Engineer: The target is the phosphohistidine phosphatase SixA from Cellvibrionaceae: MDIFVLRHGEAEPHAERDHQRRLTQRGEADVLNTLQRGLPELEGVQKILVSPYTRAQQTADIAADLLPGRMLMTTETLVPGGDPAKLAALIEQLQLDRVLLVGHQPLAGTFTDWLCDLEPGRYRMGTSALVFIETQWVAAGCGTLRWLKQPGA

The starting binder is a nanobody: QVQLQESGGGLVQPGGSLRLSCAASGFTISDYGMGWFRQAPGKEREFVAASISKFGYTNYADSVKGRFTISTDNAKNTVYLQMNSLNSGDTAVYYCAAGSYDDIPTGEGPANFYWGQGTQVTVSS

A model of the two together, with the target as the first chain:
Amino acid sequence: MDIFVLRHGEAEPHAERDHQRRLTQRGEADVLNTLQRGLPELEGVQKILVSPYTRAQQTADIAADLLPGRMLMTTETLVPGGDPAKLAALIEQLQLDRVLLVGHQPLAGTFTDWLCDLEPGRYRMGTSALVFIETQWVAAGCGTLRWLKQPGA
Amino acid sequence: QVQLQESGGGLVQPGGSLRLSCAASGFTISDYGMGWFRQAPGKEREFVAASISKFGYTNYADSVKGRFTISTDNAKNTVYLQMNSLNSGDTAVYYCAAGSYDDIPTGEGPANFYWGQGTQVTVSS
Repeated sequence: MDIFVLRHGEAEPHAERDHQRRLTQRGEADVLNTLQRGLPELEGVQKILVSPYTRAQQTADIAADLLPGRMLMTTETLVPGGDPAKLAALIEQLQLDRVLLVGHQPLAGTFTDWLCDLEPGRYRMGTSALVFIETQWVAAGCGTLRWLKQPGA
Repeated sequence: QVQLQESGGGLVQPGGSLRLSCAASGFTISDYGMGWFRQAPGKEREFVAASISKFGYTNYADSVKGRFTISTDNAKNTVYLQMNSLNSGDTAVYYCAAGSYDDIPTGEGPANFYWGQGTQVTVSS
């Protein structure tokens, strides 16, 4: 199974509610740039799972434009404080070969570290960061981090 | 007007304990990531602990794991830092901060945080 984890693009620092914060123009451009750099491996993604937060939805919309025909699935398991084990259980239930996850820190980094048995903070996932993980099972320590791509790297 | 006010700092002997408080006004702490940071003389400000009370999320710097506990009282709109087994390396000004759920746990974009004025903690024999 191939898992791609995309942190939402740069967002405006304030909104009436945190879940309503929108991408900046730079955030939109950075997301597109990162996705284009990952596009060879992103081919064959079957489904895009996305947090209900506005900035994640906007990020997933950019991905969907680049990967036409893929269904977006909104899930609470991808909110910033989400539980990696619950996210893993959802992914396993879907029985996919390739999936793109669109979410936030701290979960994006926590899930990657948990799945790949990495020391916390070894890899810094900035906004618009895209991680590629190969795994047989979505369980603690079962994954292999293939690469991390992000703006300026 | 957003305001954070720390209290509870002071002088303490090695092995001792302190509890810091951060009273928030002008916003609801459950809508933000809340954090504690510290700055020792001549050093850069560093992450200590973060809480996202809405999700029950907490995280700690490795240097304080097992000794410090962040907690919240949403009814009092207050964040706490319980500090146990203090040593001389814990001497610093401690700052409360509020920011997005993403940025507080990672320390990213500190210019966008709301900051308290800080409270001094001194550990000396």

How does it sit?

Analyst: Numbering sequentially rather than by an antibody scheme, the binder's CDR3 places D102 against target R7, H8, R55 and H104. CDR2 rests on target V79, G81 and P106, and CDR1 reaches target R17. All structures and binding effects here are computed, not measured.

Engineer: The first step changes D to N at position 31, K to F at 54, S to R at 100 and D to Y at 103. The aspartates form salt bridges with target R17 and R7, while K54 and S100 only graze the target. Would this be a step backward?

Analyst: Yes, predicted binding worsens sharply. No reliable pose emerges. Lost charge pairs may contribute, but no substitution can be singled out.

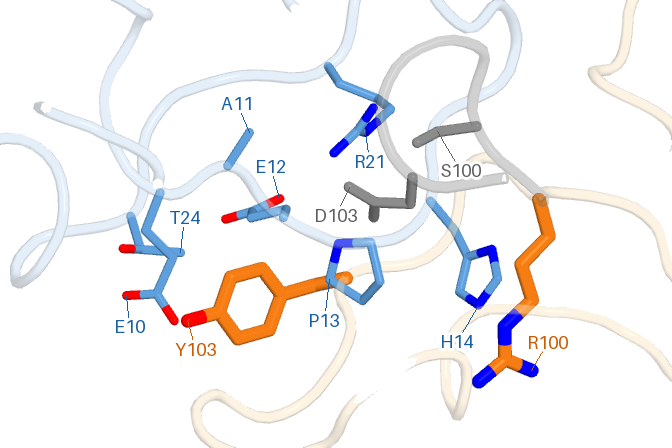
Substitutions at 103 (D to Y) and 100 (S to R) overlaid on the earlier pose, old side chains gray, new orange, and target residues including H14 and R21 blue. In every panel, a dashed line is a polar contact in that particular model; the description keeps to bonds found in a majority of the models.

Engineer: Binder S100 brushes target D18 and R21. Would predicted binding be better or worse after S to Q at position 100 alone?

Analyst: Much worse, the prediction says. Its placement is uncertain, but there may be room here for only a small side chain.

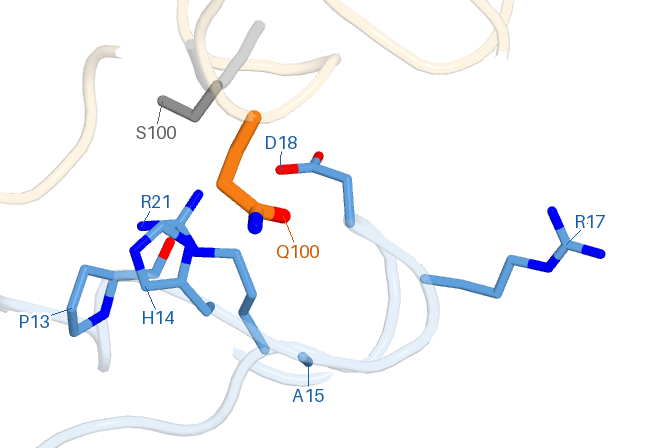
S to Q at position 100, overlaid on the earlier pose near target D18 and R21.

Engineer: Take F to G at position 55, S to E at 100, T to M at 106 and Y to A at 114. F55 lies against target V79 and G81, T106 against target Q105, and Y114 against target H14. Is this predicted to be a gain-of-binding variant?

Analyst: No, it loses heavily in predicted binding and has no dependable pose. Removing two rings and enlarging position 100 could each hurt.

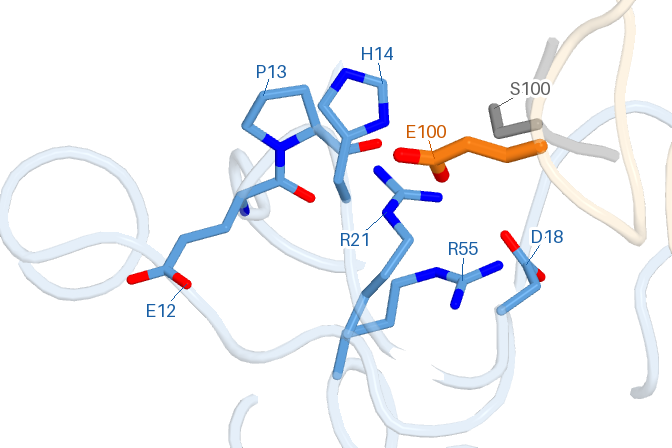
S to E at position 100, overlaid on the earlier pose near target D18, R21 and R55.

Engineer: Still from the start, consider Y to R at position 32, F to Y at 55, P to G at 105 and N to S at 112. Y32 has no steady partner, while P105 and N112 touch target P106 and P13. Should this be avoided?

Analyst: No, it greatly boosts predicted binding and becomes the best design so far. R32 hydrogen-bonds to the backbone of target A15 and E16, Y55 to target Y53, and the backbone of S112 to target H14. G105 only skims target P106. Elsewhere, binder Y101 gains a backbone hydrogen bond to target D18, while D103 and E108 lose their salt bridges to target R7. The new bonds plausibly outweigh those losses, though credit belongs to the set.

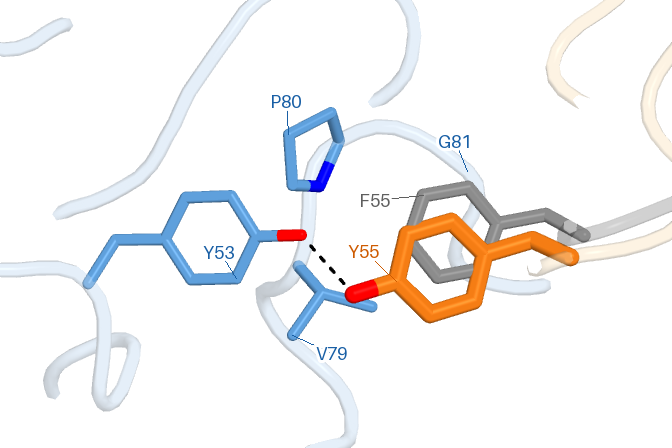
F to Y at position 55, beside target Y53, V79 and G81.

Engineer: On that design, change R to K at position 32, Y to M at both 55 and 57, and S to R at 100. This alters two of the new hydrogen-bonding residues, plus Y57, which leans on target P106. Is that a step backward?

Analyst: Yes, modelled binding worsens greatly, with no trustworthy pose. Crowding at 100 might suffice, so the other substitutions are hard to judge.

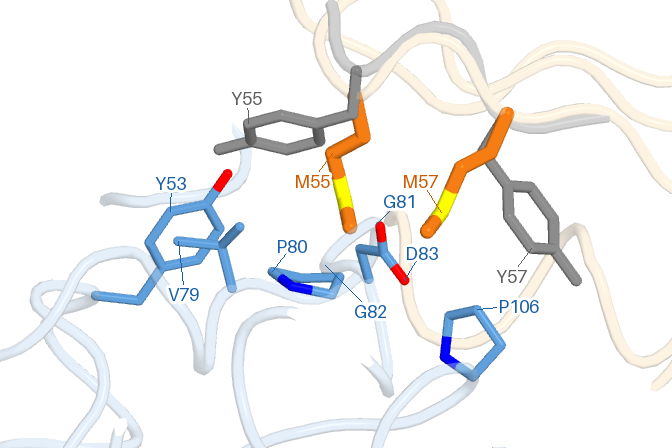
Y to M at positions 55 and 57, overlaid on the earlier pose near target Y53, G81 and P106.

Engineer: Is the nanobody predicted to bind better or worse after R to F at position 32, Y to R at 57, S to E at 100 and S to G at 112? R32 and S112 hold the target loop from H14 to E16.

Analyst: Far worse, by prediction, and the contacts are uncertain. Phenylalanine cannot supply arginine's hydrogen bonds, and position 100 grows again; either may matter.

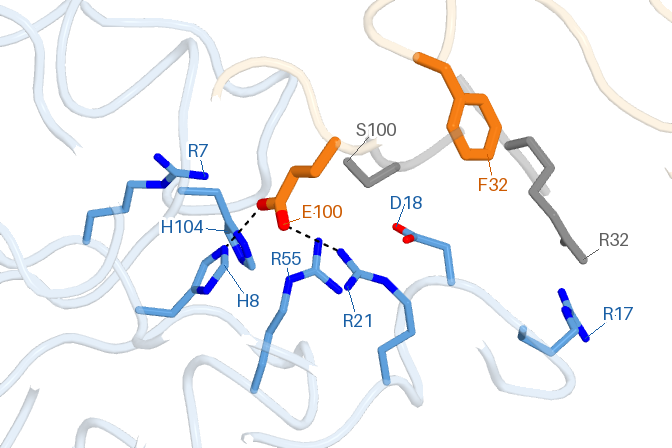
S to E at position 100 and R to F at 32, with target R17, D18 and R21.

Engineer: Binder D102 forms salt bridges with target R7 and R55 and hydrogen-bonds to target H8 and the Q105 backbone, but lies near the target's negative D18. Does D to S at position 102 count as a gain?

Analyst: No, the computed loss is large, and no clear pose remains. A carboxylate probably suits this basic pocket much as a phosphate would, and neutral serine cannot replace it.

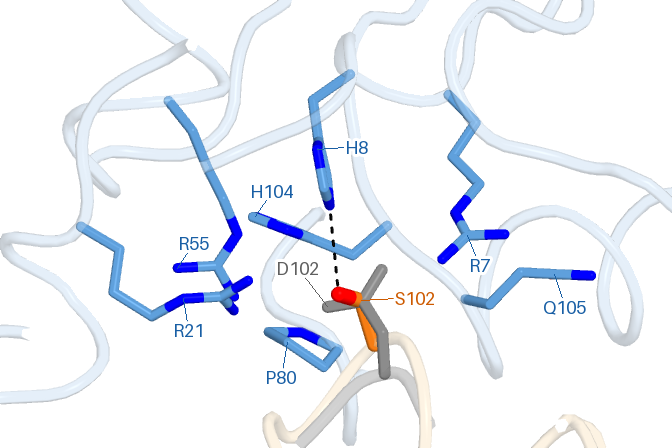
D to S at position 102, with target R7, H8 and R55.

Engineer: Binder Y55 hydrogen-bonds to target Y53 and lies against it, V79 and G81. Should Y to Q at position 55 be avoided?

Analyst: No, it improves predicted binding and is carried forward. Q55 keeps the hydrogen bond and the contacts with target V79 and G81, and adds a bond to the G81 backbone. Binder Y57 now touches that glycine too, and D102 is no longer close to target D18. A flexible amide may match this loop's backbone better than a ring does.

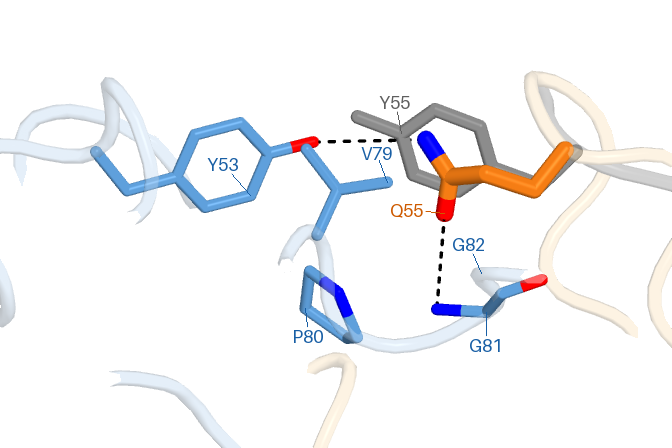
Y to Q at position 55, beside target Y53, V79 and G81.

Engineer: Now change R to Y at position 32, Y to L at 57, and Y to F at both 101 and 114. Y101 contacts target D18, Y53 and P80, and Y114 meets target H14. Would this set the binder back?

Analyst: Yes, expected binding falls steeply, leaving no credible pose. Losing R32's hydrogen bonds is one possible cause, but the tyrosine substitutions could also matter.

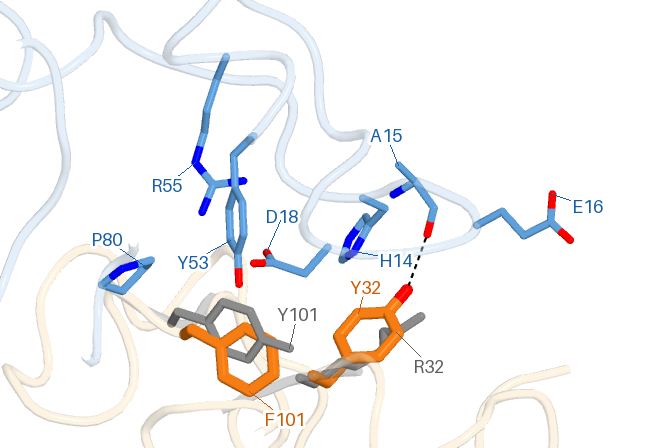
Y to F at position 101 and R to Y at 32, with target A15, E16, D18 and Y53.

Engineer: Binder D31 pairs with target R17 and shares a backbone hydrogen bond with target D18. Is modelled binding better or worse after D to L at position 31?

Analyst: Much worse in the prediction, with no settled placement. Leucine is roughly similar in shape but uncharged, which suggests the salt bridge matters.

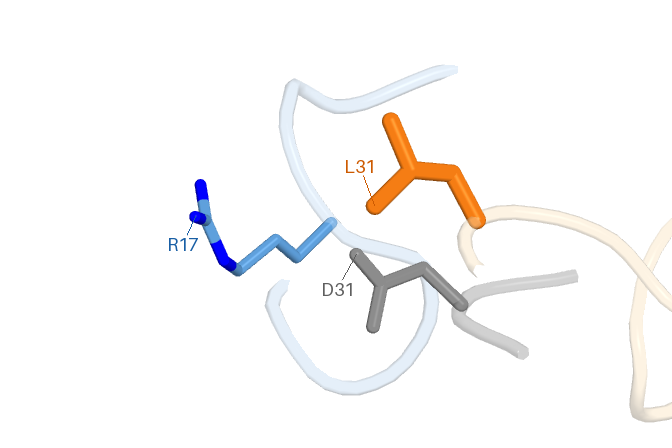
D to L at position 31, beside target R17.

Engineer: Consider D to N at position 31, Q to R at 55, Y to W at 57 and S to R at 112. The old residues' partners include target R17, Y53, P106 and H14, respectively. Is this variant expected to gain binding?

Analyst: No, modelled binding drops a long way. Without a firm pose, the lost charge and added bulk are only suspects.

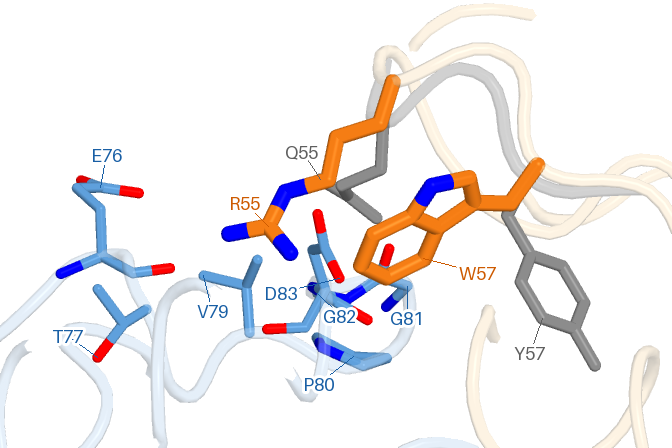
Q to R at position 55 and Y to W at 57, overlaid on the earlier pose near target V79 and G81.

Engineer: Binder I52 lightly touches target P80, G81 and P106. Should I to L at position 52 be avoided?

Analyst: Yes, predicted binding drops sharply, and the pose becomes uncertain. Such faint contacts don't explain it; perhaps isoleucine's branching supports the shape of CDR2.

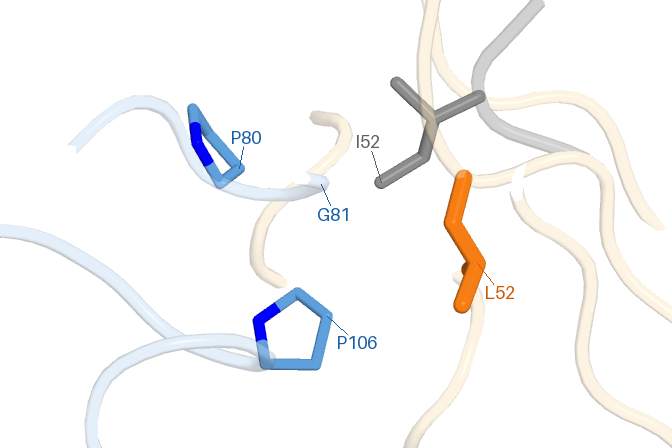
I to L at position 52, overlaid on the earlier pose near target P80, G81 and P106.

Engineer: Take Y to N at position 101, D to F at 102, G to R at 105 and Y to F at 114. These CDR3 residues meet target Y53, R7, P106 and H14, respectively. A step backward?

Analyst: Yes, a large one in computed binding, with no convincing pose. Removing D102's charge is probably enough, given the result with serine.

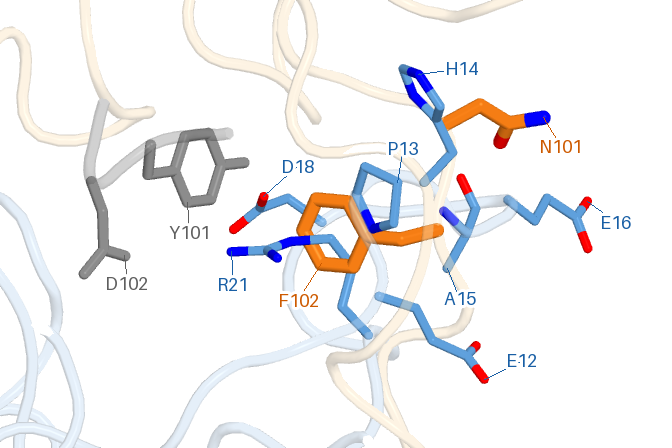
D to F at position 102 and Y to N at 101, overlaid on the earlier pose near target H14, D18 and R21.

Engineer: In the best design so far, D103 only grazes target R7. Better or worse after D to N at position 103?

Analyst: Far worse, as modelled, and its placement is unclear. That slight contact doesn't account for it, though negative charge may help at a distance near the basic pocket.

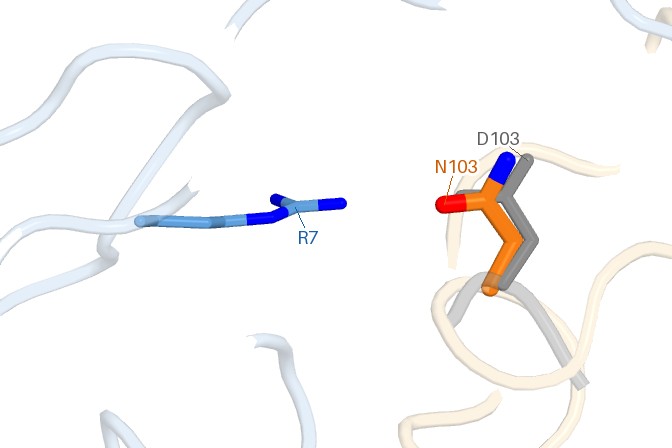
D to N at position 103, beside target R7.

Engineer: Binder Y57 rests on target G81 and P106. Should Y to S at position 57 be considered a gain?

Analyst: No, it loses much of its predicted binding and lacks a reliable pose. Aromatic rings sit well on proline, and serine is probably too small to cover that surface.

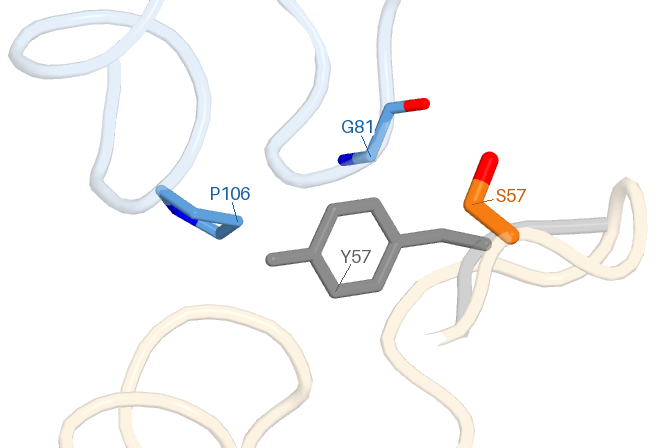
Y to S at position 57, overlaid on the earlier pose near target G81 and P106.

Engineer: Which design is best overall?

Analyst: The one with R32, Q55, G105 and S112. Its predicted binding is far better than the start's, with moderate confidence in the interface: QVQLQESGGGLVQPGGSLRLSCAASGFTISDRGMGWFRQAPGKEREFVAASISKQGYTNYADSVKGRFTISTDNAKNTVYLQMNSLNSGDTAVYYCAAGSYDDIGTGEGPASFYWGQGTQVTVSS

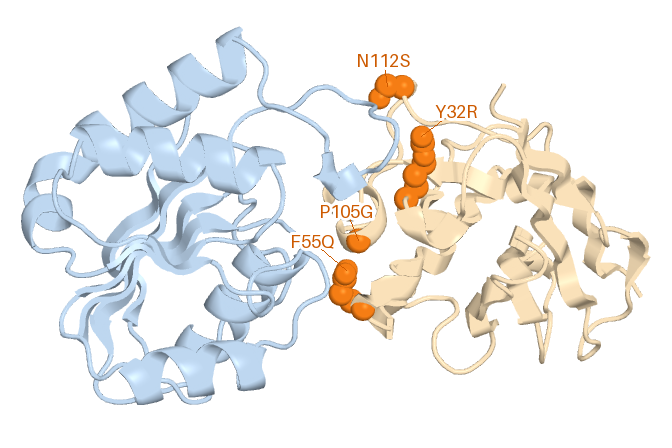
The final complex, target pale blue and binder pale orange, with side chains that differ from the start as orange spheres.

Engineer: What does this target want from a binder?

Analyst: The predictions favor aspartate at 102 for target R7 and R55, at 31 for target R17, and at 103 despite little contact. Along target Y53, G81 and P106, they favor glutamine's amide at 55 and tyrosine's ring at 57. R32, G105 and S112 are favored as part of a group, with R32 and S112 bonding to the target's H14 to E16 loop. Binder Y101, T106 and Y114 add surface contact and E108 pairs with target R124, though none is tested alone. The predictions argue against neutralizing those aspartates, enlarging S100, shrinking Y57 or even swapping I52 for leucine: a light contact does not make a position free to change.